Tuning a nanobody against a four helix bundle protein

The target is a four helix bundle protein from the bacterial family Sphingobacteriaceae, and the sequence used here may be one domain of it. The site is a helical surface where aromatic and aliphatic side chains lie among charged ones, many of them acidic.

Target sequence: MSRLKADENPIVLKTFSFAVNAAKYCQVLQKSKDFPLANQLFKSSTSIGANVREAQNAESKADFIHKFKIAIKEVDETEYWLALCKELHNHSELPALNEQLIEIQKIINKIISTSKKA

Starting nanobody sequence: EVQLQASGGGFVQPGGSLRLSCAASGAISGIKMAGWFRQAPGKEREFVSAINRRDSSRHYYADSVKGRFTISRDNSKNTVYLQMNSLRAEDTATYYCAWHKGGASPSGKIYWGQGTQVTVSS

Co-folded model of the target and the binder:
């Protein structure tokens, strides 16, 4: 399994960028006094990148795939929190966050499927 | 389309228990998360609980219900449950189930049930 340095790996960079933007949006939720959604969104959105970074140091192909499968579960949860934010608040930040998340989802799914073929 | 049928509401005294159910039917492939919201008259709809359909160990609660409410699921029946114990007057609300179907479009789609009334009063 080929590993790139974190600052050169597209999925590591994209998940970090998403975590920063989601964290900024969580501040908007706090100003709207929706502390439960802010808390849940912050945790799930930052966990995606955390698991992707752990995968860069995986000890085996199975461990690598496992870390990305955890990351995709965090993507599922983050998608849910963002969908709820749209239904309850419909803030202008949401379309860009959702676009980033969908791109990340597609990349992680491809990484998992490609890794299983090897 | 996804159709949701919520049930199990009712009248109960403080300290009592109720169990809500929400069954989903229709085009349910791609559903990733399911949960419960509530809305009291004159207030905004608020999050209560959610569960990941791929991994039931991933479940979430609003702070106001932690320790009293338990979410669970039965994927073979496409149903989620909310066990509500130690009910208080402030839990009085219409409870809505919400199921999330992910997709290629931004945010996916949330399907809402019709709601079931929970009234906690002596």

All structures and binding effects described here are computed predictions, not experimental measurements. Residues are numbered sequentially along each chain, without an antibody numbering scheme.

In the starting model, binder residues M33, A50, H100 and I110 gather around target Y80, while the binder's framework residues F37, F47 and Y60 cover target L84 and W81. Binder K32 and R58 form salt bridges with nearby acidic side chains. Each step changes the baseline, meaning the best design so far, and is compared with it.

Step 1 makes the substitution M33L in CDR1, where the methionine rests against target E77 and Y80. The predicted effect is negative, so M33 stays. The variant cannot be placed reliably on the target, which leaves no new contacts to inspect. Leucine branches where methionine is slender and flexible, and it may fit less easily beside the target's ring.

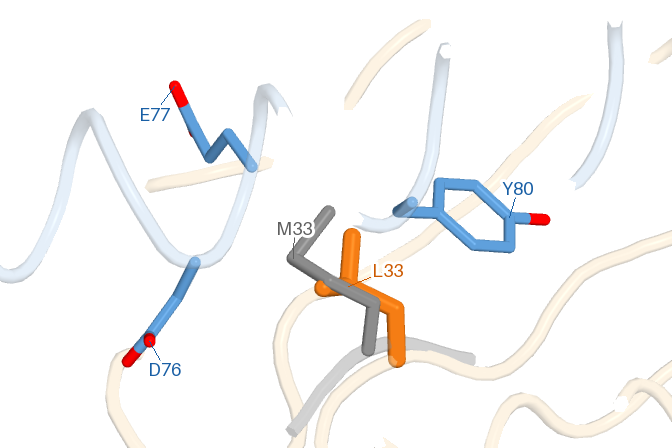
Binder M33L near target D76, E77 and Y80, with the old side chain in gray, the new one in orange and target residues in blue. Each close-up shows one of several predicted models, with close polar atoms joined by dashes; the text goes by what most predictions agree on, which may be fewer bonds.

Step 2 tries D55Y in CDR2, replacing an aspartate that lies against target K73 and forms a salt bridge with it. The predicted effect is neutral, and the baseline is unchanged. Tyrosine still touches the lysine but cannot pair with its charge, and binder R58 loses its packing against target E77. Contact from the ring may roughly offset those losses.

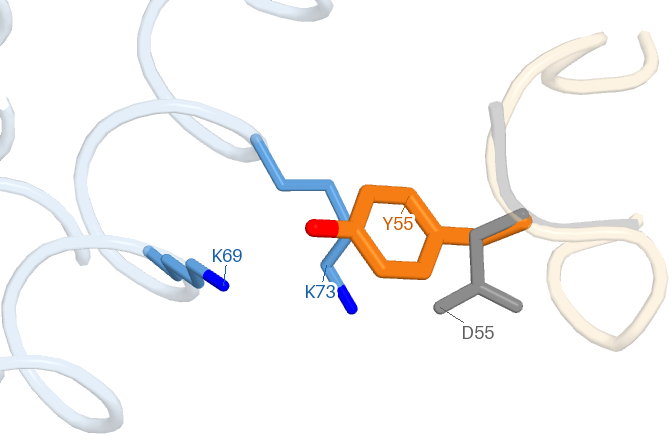
Binder D55Y beside target K69 and K73.

Step 3 combines H100Y and G103S in CDR3. The histidine sits against target E79 and Y80, while the glycine only grazes target E79, I102 and Q105. Together they have a positive predicted effect, and both enter the baseline. Y100 keeps the histidine's contacts, reaches target A83 and hydrogen bonds to target E79. S103 just brushes that glutamate, and binder M33 loses contact with target E77. A longer aromatic side chain with a hydroxyl for the carboxylate is a plausible source of the gain, though this step does not separate the substitutions.

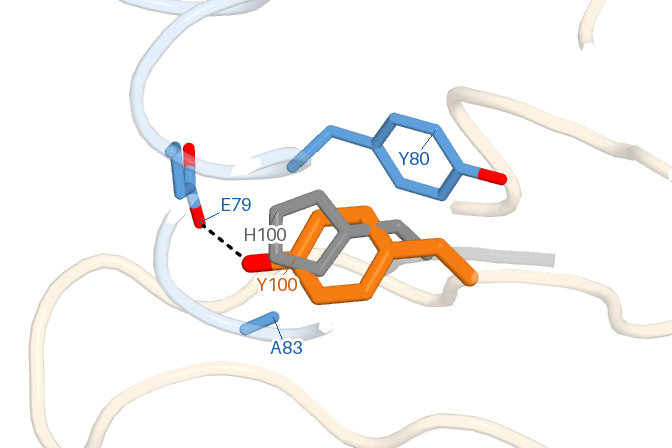
Binder H100Y with target E79, Y80 and A83.

Step 4 adds a methyl group in CDR1 through G35A, at a glycine in faint contact with target Y80. The predicted effect is negative, and glycine is retained. No dependable complex emerges. There may be too little room for a side chain here, or the backbone may need glycine's freedom.

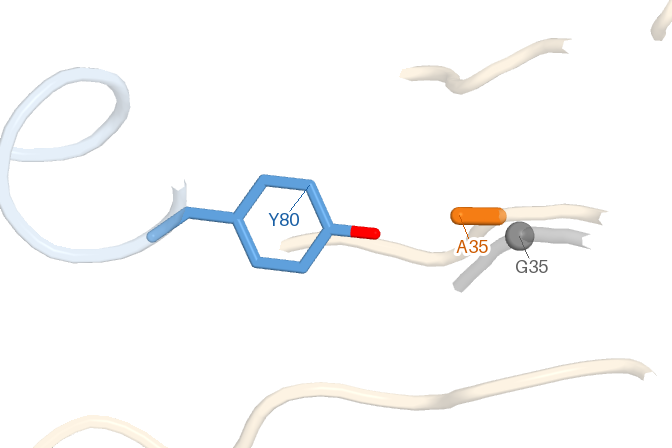
Binder G35A next to target Y80.

Step 5 pairs Y100M with G108N in CDR3. The tyrosine hydrogen bonds to target E79 and lies against E79, Y80 and A83, whereas the glycine only skims E79. This pair is negative in its predicted effect and is dropped. Its binding arrangement is uncertain. Methionine lacks both the ring and the hydroxyl, but asparagine could also disturb the loop.

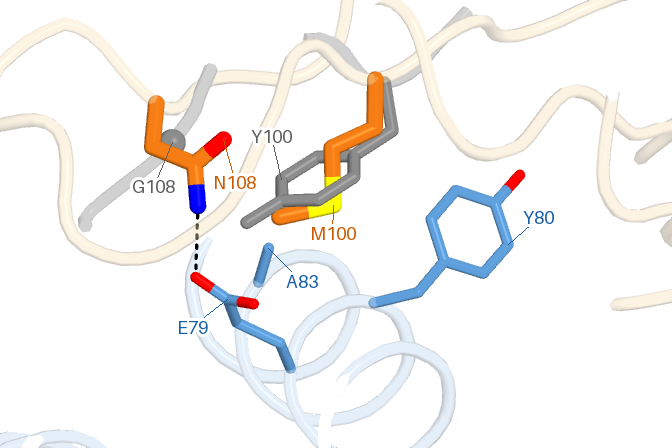
Binder Y100M and G108N near target E79, Y80 and A83.

In step 6, S107Y enlarges a CDR3 serine that lightly touches target K86 and N98. The predicted effect is neutral, so serine remains. The tyrosine settles against target N98, and binder M33 regains contact with target E77. The added contacts bring no clear benefit, perhaps because a ring against a polar side chain buries little nonpolar surface.

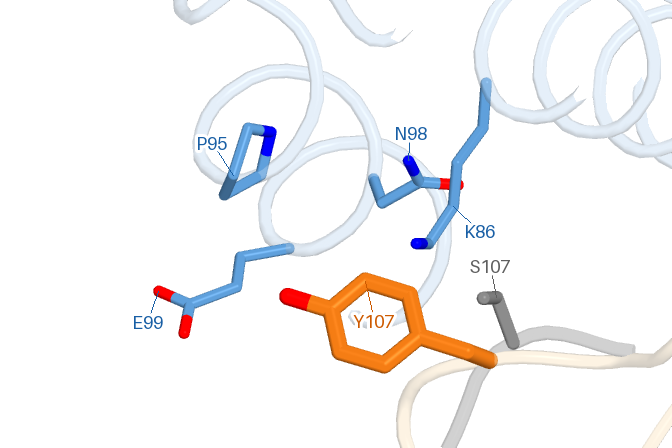
Binder S107Y among target K86, P95, N98 and E99.

Step 7 makes Y100R and I110L in CDR3. The tyrosine spans target E79, Y80 and A83, and the isoleucine meets target Y80, A83 and L84. The predicted effect is negative, and neither is kept. The model finds no convincing placement. Arginine could in principle pair with target E79, but it may be a poor replacement for the ring, and leucine's different branching may also matter.

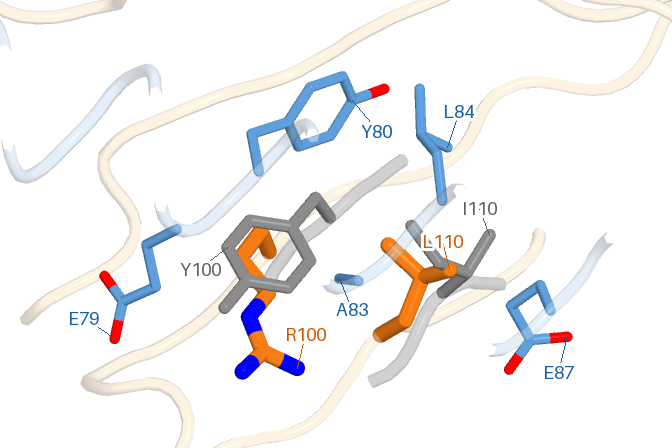
Binder Y100R and I110L with target E79, Y80, A83, L84 and E87.

Step 8 tests Y100K alone, replacing the same tyrosine and its hydrogen bond to target E79. Here the predicted effect is negative, with no well-defined complex, and Y100 stays. A charge opposite to the glutamate's is apparently not enough. The position probably benefits from tyrosine's flat surface and firmly positioned hydroxyl.

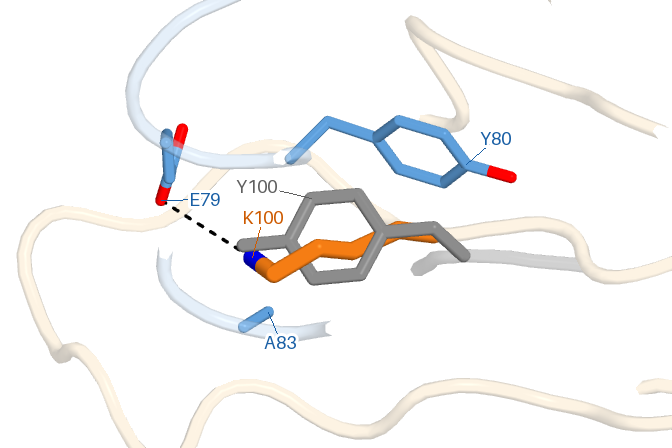
Binder Y100K beside target E79, Y80 and A83.

Step 9 combines Y100H with K109S. The first restores the original residue beside target E79, Y80 and A83, and the second removes a CDR3 lysine with no persistent target contact. Their predicted effect is negative, so the baseline holds. The variant has no trustworthy bound structure. Losing the tyrosine's hydrogen bond may contribute, but the starting design docks with histidine, so K109S or the surrounding loop could share the responsibility.

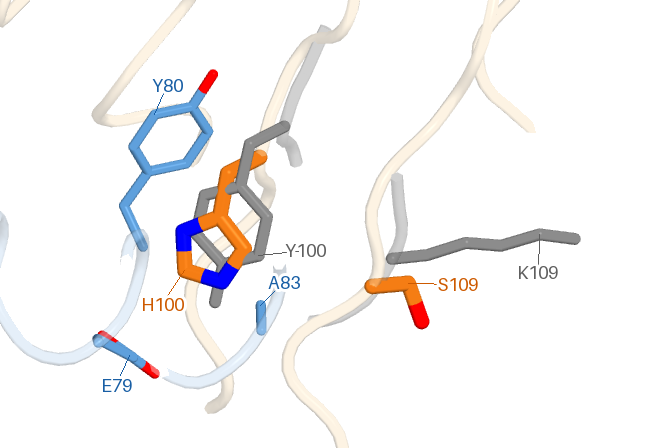
Binder Y100H and K109S, shown with target E79, Y80 and A83.

Step 10 joins Y100H to I110V, shrinking side chains that both contact target Y80 and A83. A negative predicted effect follows, and the pair is discarded. The placement is again unresolved. Smaller residues may cover this patch less fully, although their separate contributions are unknown.

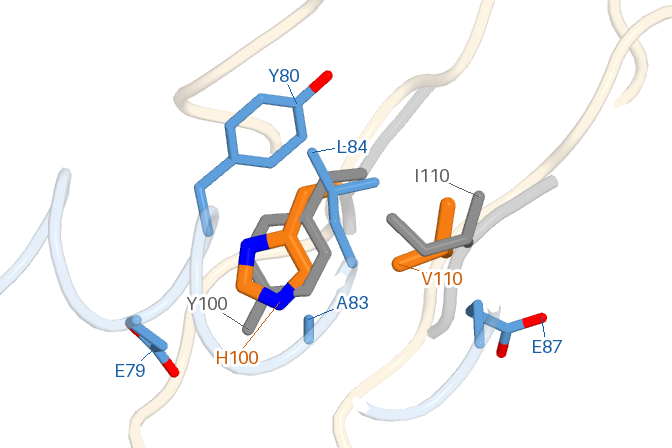
Binder Y100H and I110V near target E79, Y80, A83, L84 and E87.

Step 11 introduces A34S in CDR1, where the alanine makes only glancing contact with target Y80. The predicted effect is positive, and S34 joins the baseline. The serine has no lasting contact with the target, but binder F47 now rests against target P36. The hydroxyl may subtly change how the nanobody sits. The serine's own contacts do not explain the gain.

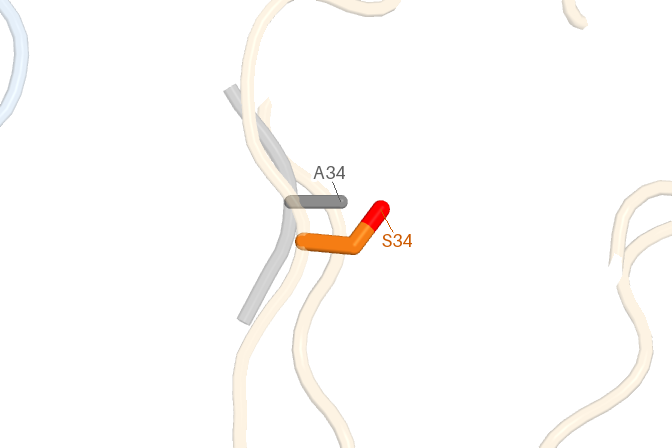
Binder A34S, with no target residue close enough to be drawn.

Step 12 applies K32S to the CDR1 lysine that forms a salt bridge with target E79. Its predicted effect is negative, and lysine is kept. Serine makes no stable target contact, and binder F37 loses touch with target L88. Binder M33 and R58 gain packing against target E77, and binder N52 gains a hydrogen bond to it. These additions apparently fail to repay the losses, which suggests that the charge pair is valuable.

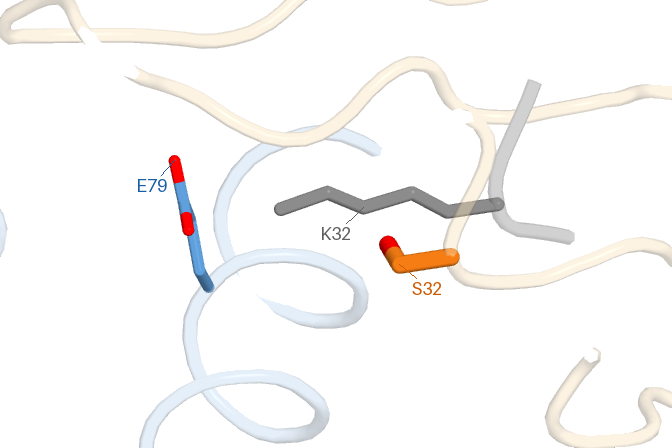
Binder K32S beside target E79.

Step 13 makes A50G in CDR2 and I110A in CDR3. The alanine contacts target Y80, and the isoleucine at this point contacts target A83 and L84. The predicted effect is strongly negative, and both are rejected. No reliable complex is obtained. Each substitution removes nonpolar bulk from the hydrophobic part of the interface, a likely cost that cannot be assigned to either alone.

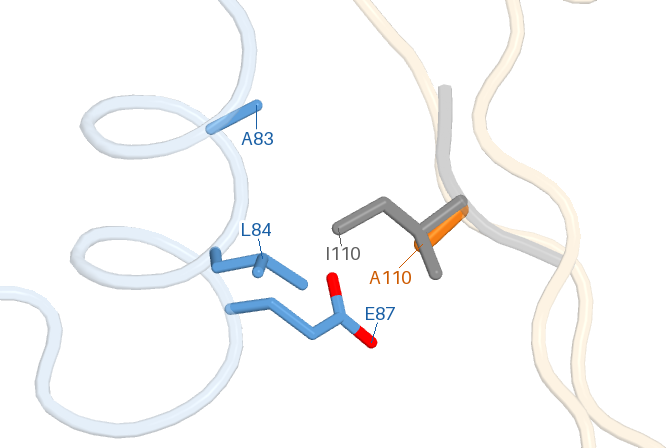
Binder I110A with target A83, L84 and E87, the variant overlaid on the earlier design's pose.

Step 14 tries A104L, at a CDR3 alanine that has no consistent contact with the target. The predicted effect is strongly positive, and L104 is carried forward. Leucine nestles against target E79, L101, I102 and Q105, and its backbone hydrogen bonds to E79, while binder I110 gives up contact with target A83. The larger side chain probably buries a hydrophobic patch that alanine cannot reach, and may steady the loop for the backbone bond.

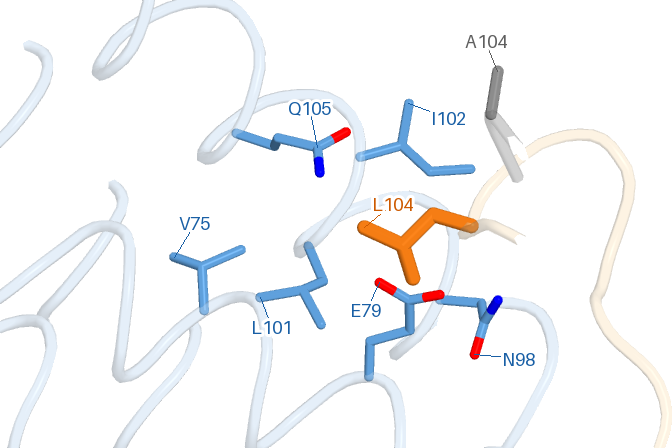
Binder A104L among target V75, E79, N98, L101, I102 and Q105, with the old binder overlaid on the new pose.

Step 15 changes the neighboring CDR3 residue with S103P. The serine has only marginal contact with target E79. The predicted effect is negative, so S103 stays. Proline touches the glutamate just as lightly, and binder D55 gains a salt bridge with target K73, but binder L104 loses contact with target L101. Proline's constrained backbone may shift the leucine from its preferred seat.

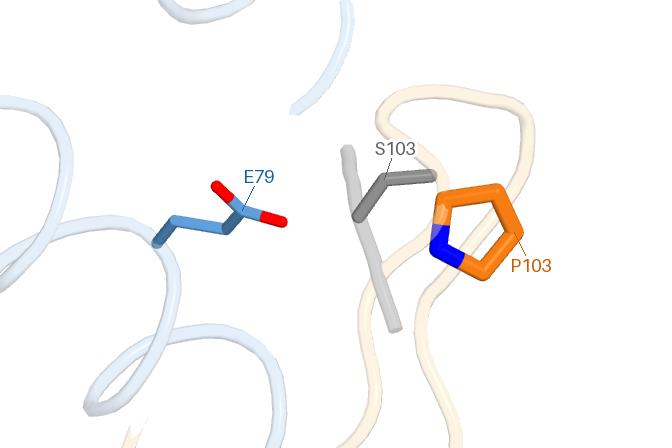
Binder S103P next to target E79.

Step 16 combines R58Y in CDR2 with L104M. The arginine lies along target K73 and forms a salt bridge with target E77, while the leucine covers target E79, L101, I102 and Q105. For this pair the predicted effect is strongly negative, and the baseline stands. Methionine keeps the leucine's contacts, including the backbone hydrogen bond. Tyrosine still meets target K73, but the salt bridge is gone. That is the most visible explanation, although a poorer fit by methionine cannot be excluded.

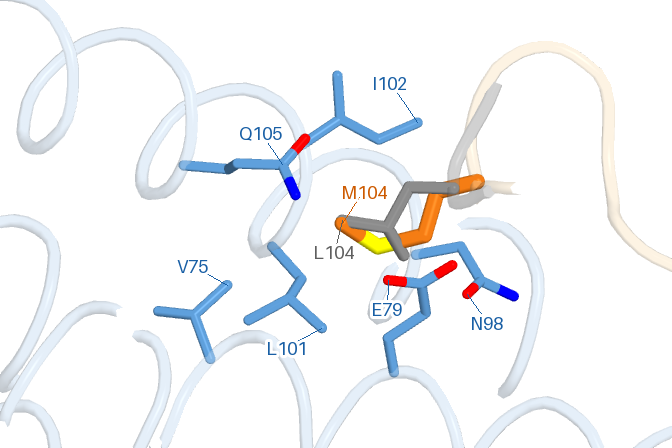
Binder L104M with target V75, E79, N98, L101, I102 and Q105.

Step 17 makes L104Q and I110D. The leucine occupies the patch around target L101 and I102, and the isoleucine now leans on target L84 and E87. The predicted effect is strongly negative, and neither is adopted. The model does not settle on a bound arrangement. Both substitutions bring polar groups to hydrophobic surfaces, and the aspartate may also be repelled by target E87.

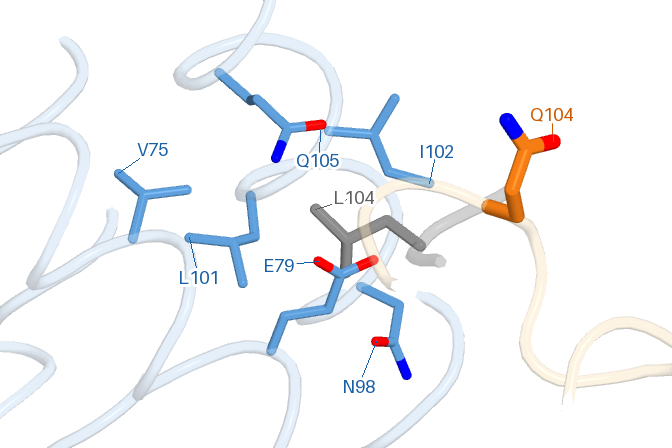
Binder L104Q with target V75, E79, N98, L101, I102 and Q105.

The best design overall is the baseline from step 14, carrying A34S, H100Y, G103S and A104L. Relative to the start, their combined predicted effect is strongly positive, and the interface is modelled with confidence.

Final sequence: EVQLQASGGGFVQPGGSLRLSCAASGAISGIKMSGWFRQAPGKEREFVSAINRRDSSRHYYADSVKGRFTISRDNSKNTVYLQMNSLRAEDTATYYCAWYKGSLSPSGKIYWGQGTQVTVSS

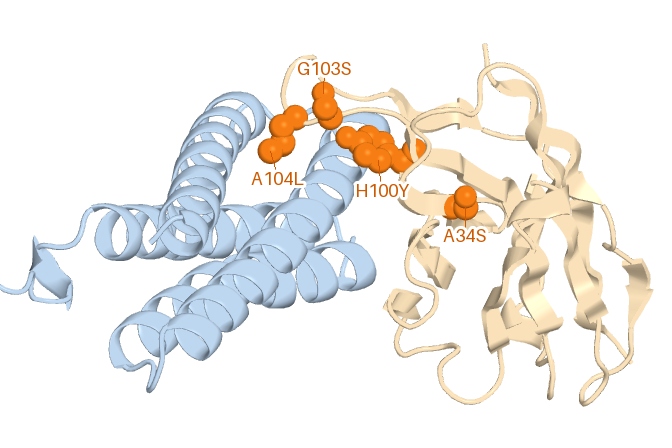
The whole final complex, with the target in pale blue, the binder in pale orange and side chains that differ from the start as orange spheres.

The predictions favor a binder that covers this target's hydrophobic patches and supplies partners for the glutamates beside them. The clearest gain comes from leucine at binder position 104, reaching target L101 and I102. Tyrosine is favored at binder position 100, where it lies against target Y80 and A83 and hydrogen bonds to E79. Binder K32 supplies a positive charge for target E79, and binder R58 does so for target E77. Binder A50 and I110 provide nonpolar contact with target Y80 and L84, respectively. The evidence for positions 50, 58 and 110 comes only from paired substitutions.

In CDR1, the predictions prefer flexible methionine at 33, serine at 34 and glycine at 35. The binder's framework aromatics F37, F47, Y60 and W112 complete the modelled interface around target W81, L84 and L88, though none is varied here. The predictions argue against removing the salt bridges, exchanging the binder's Y100 for a flexible charged residue, placing proline at 103, and combining substitutions that shrink the hydrophobic contacts or make them polar.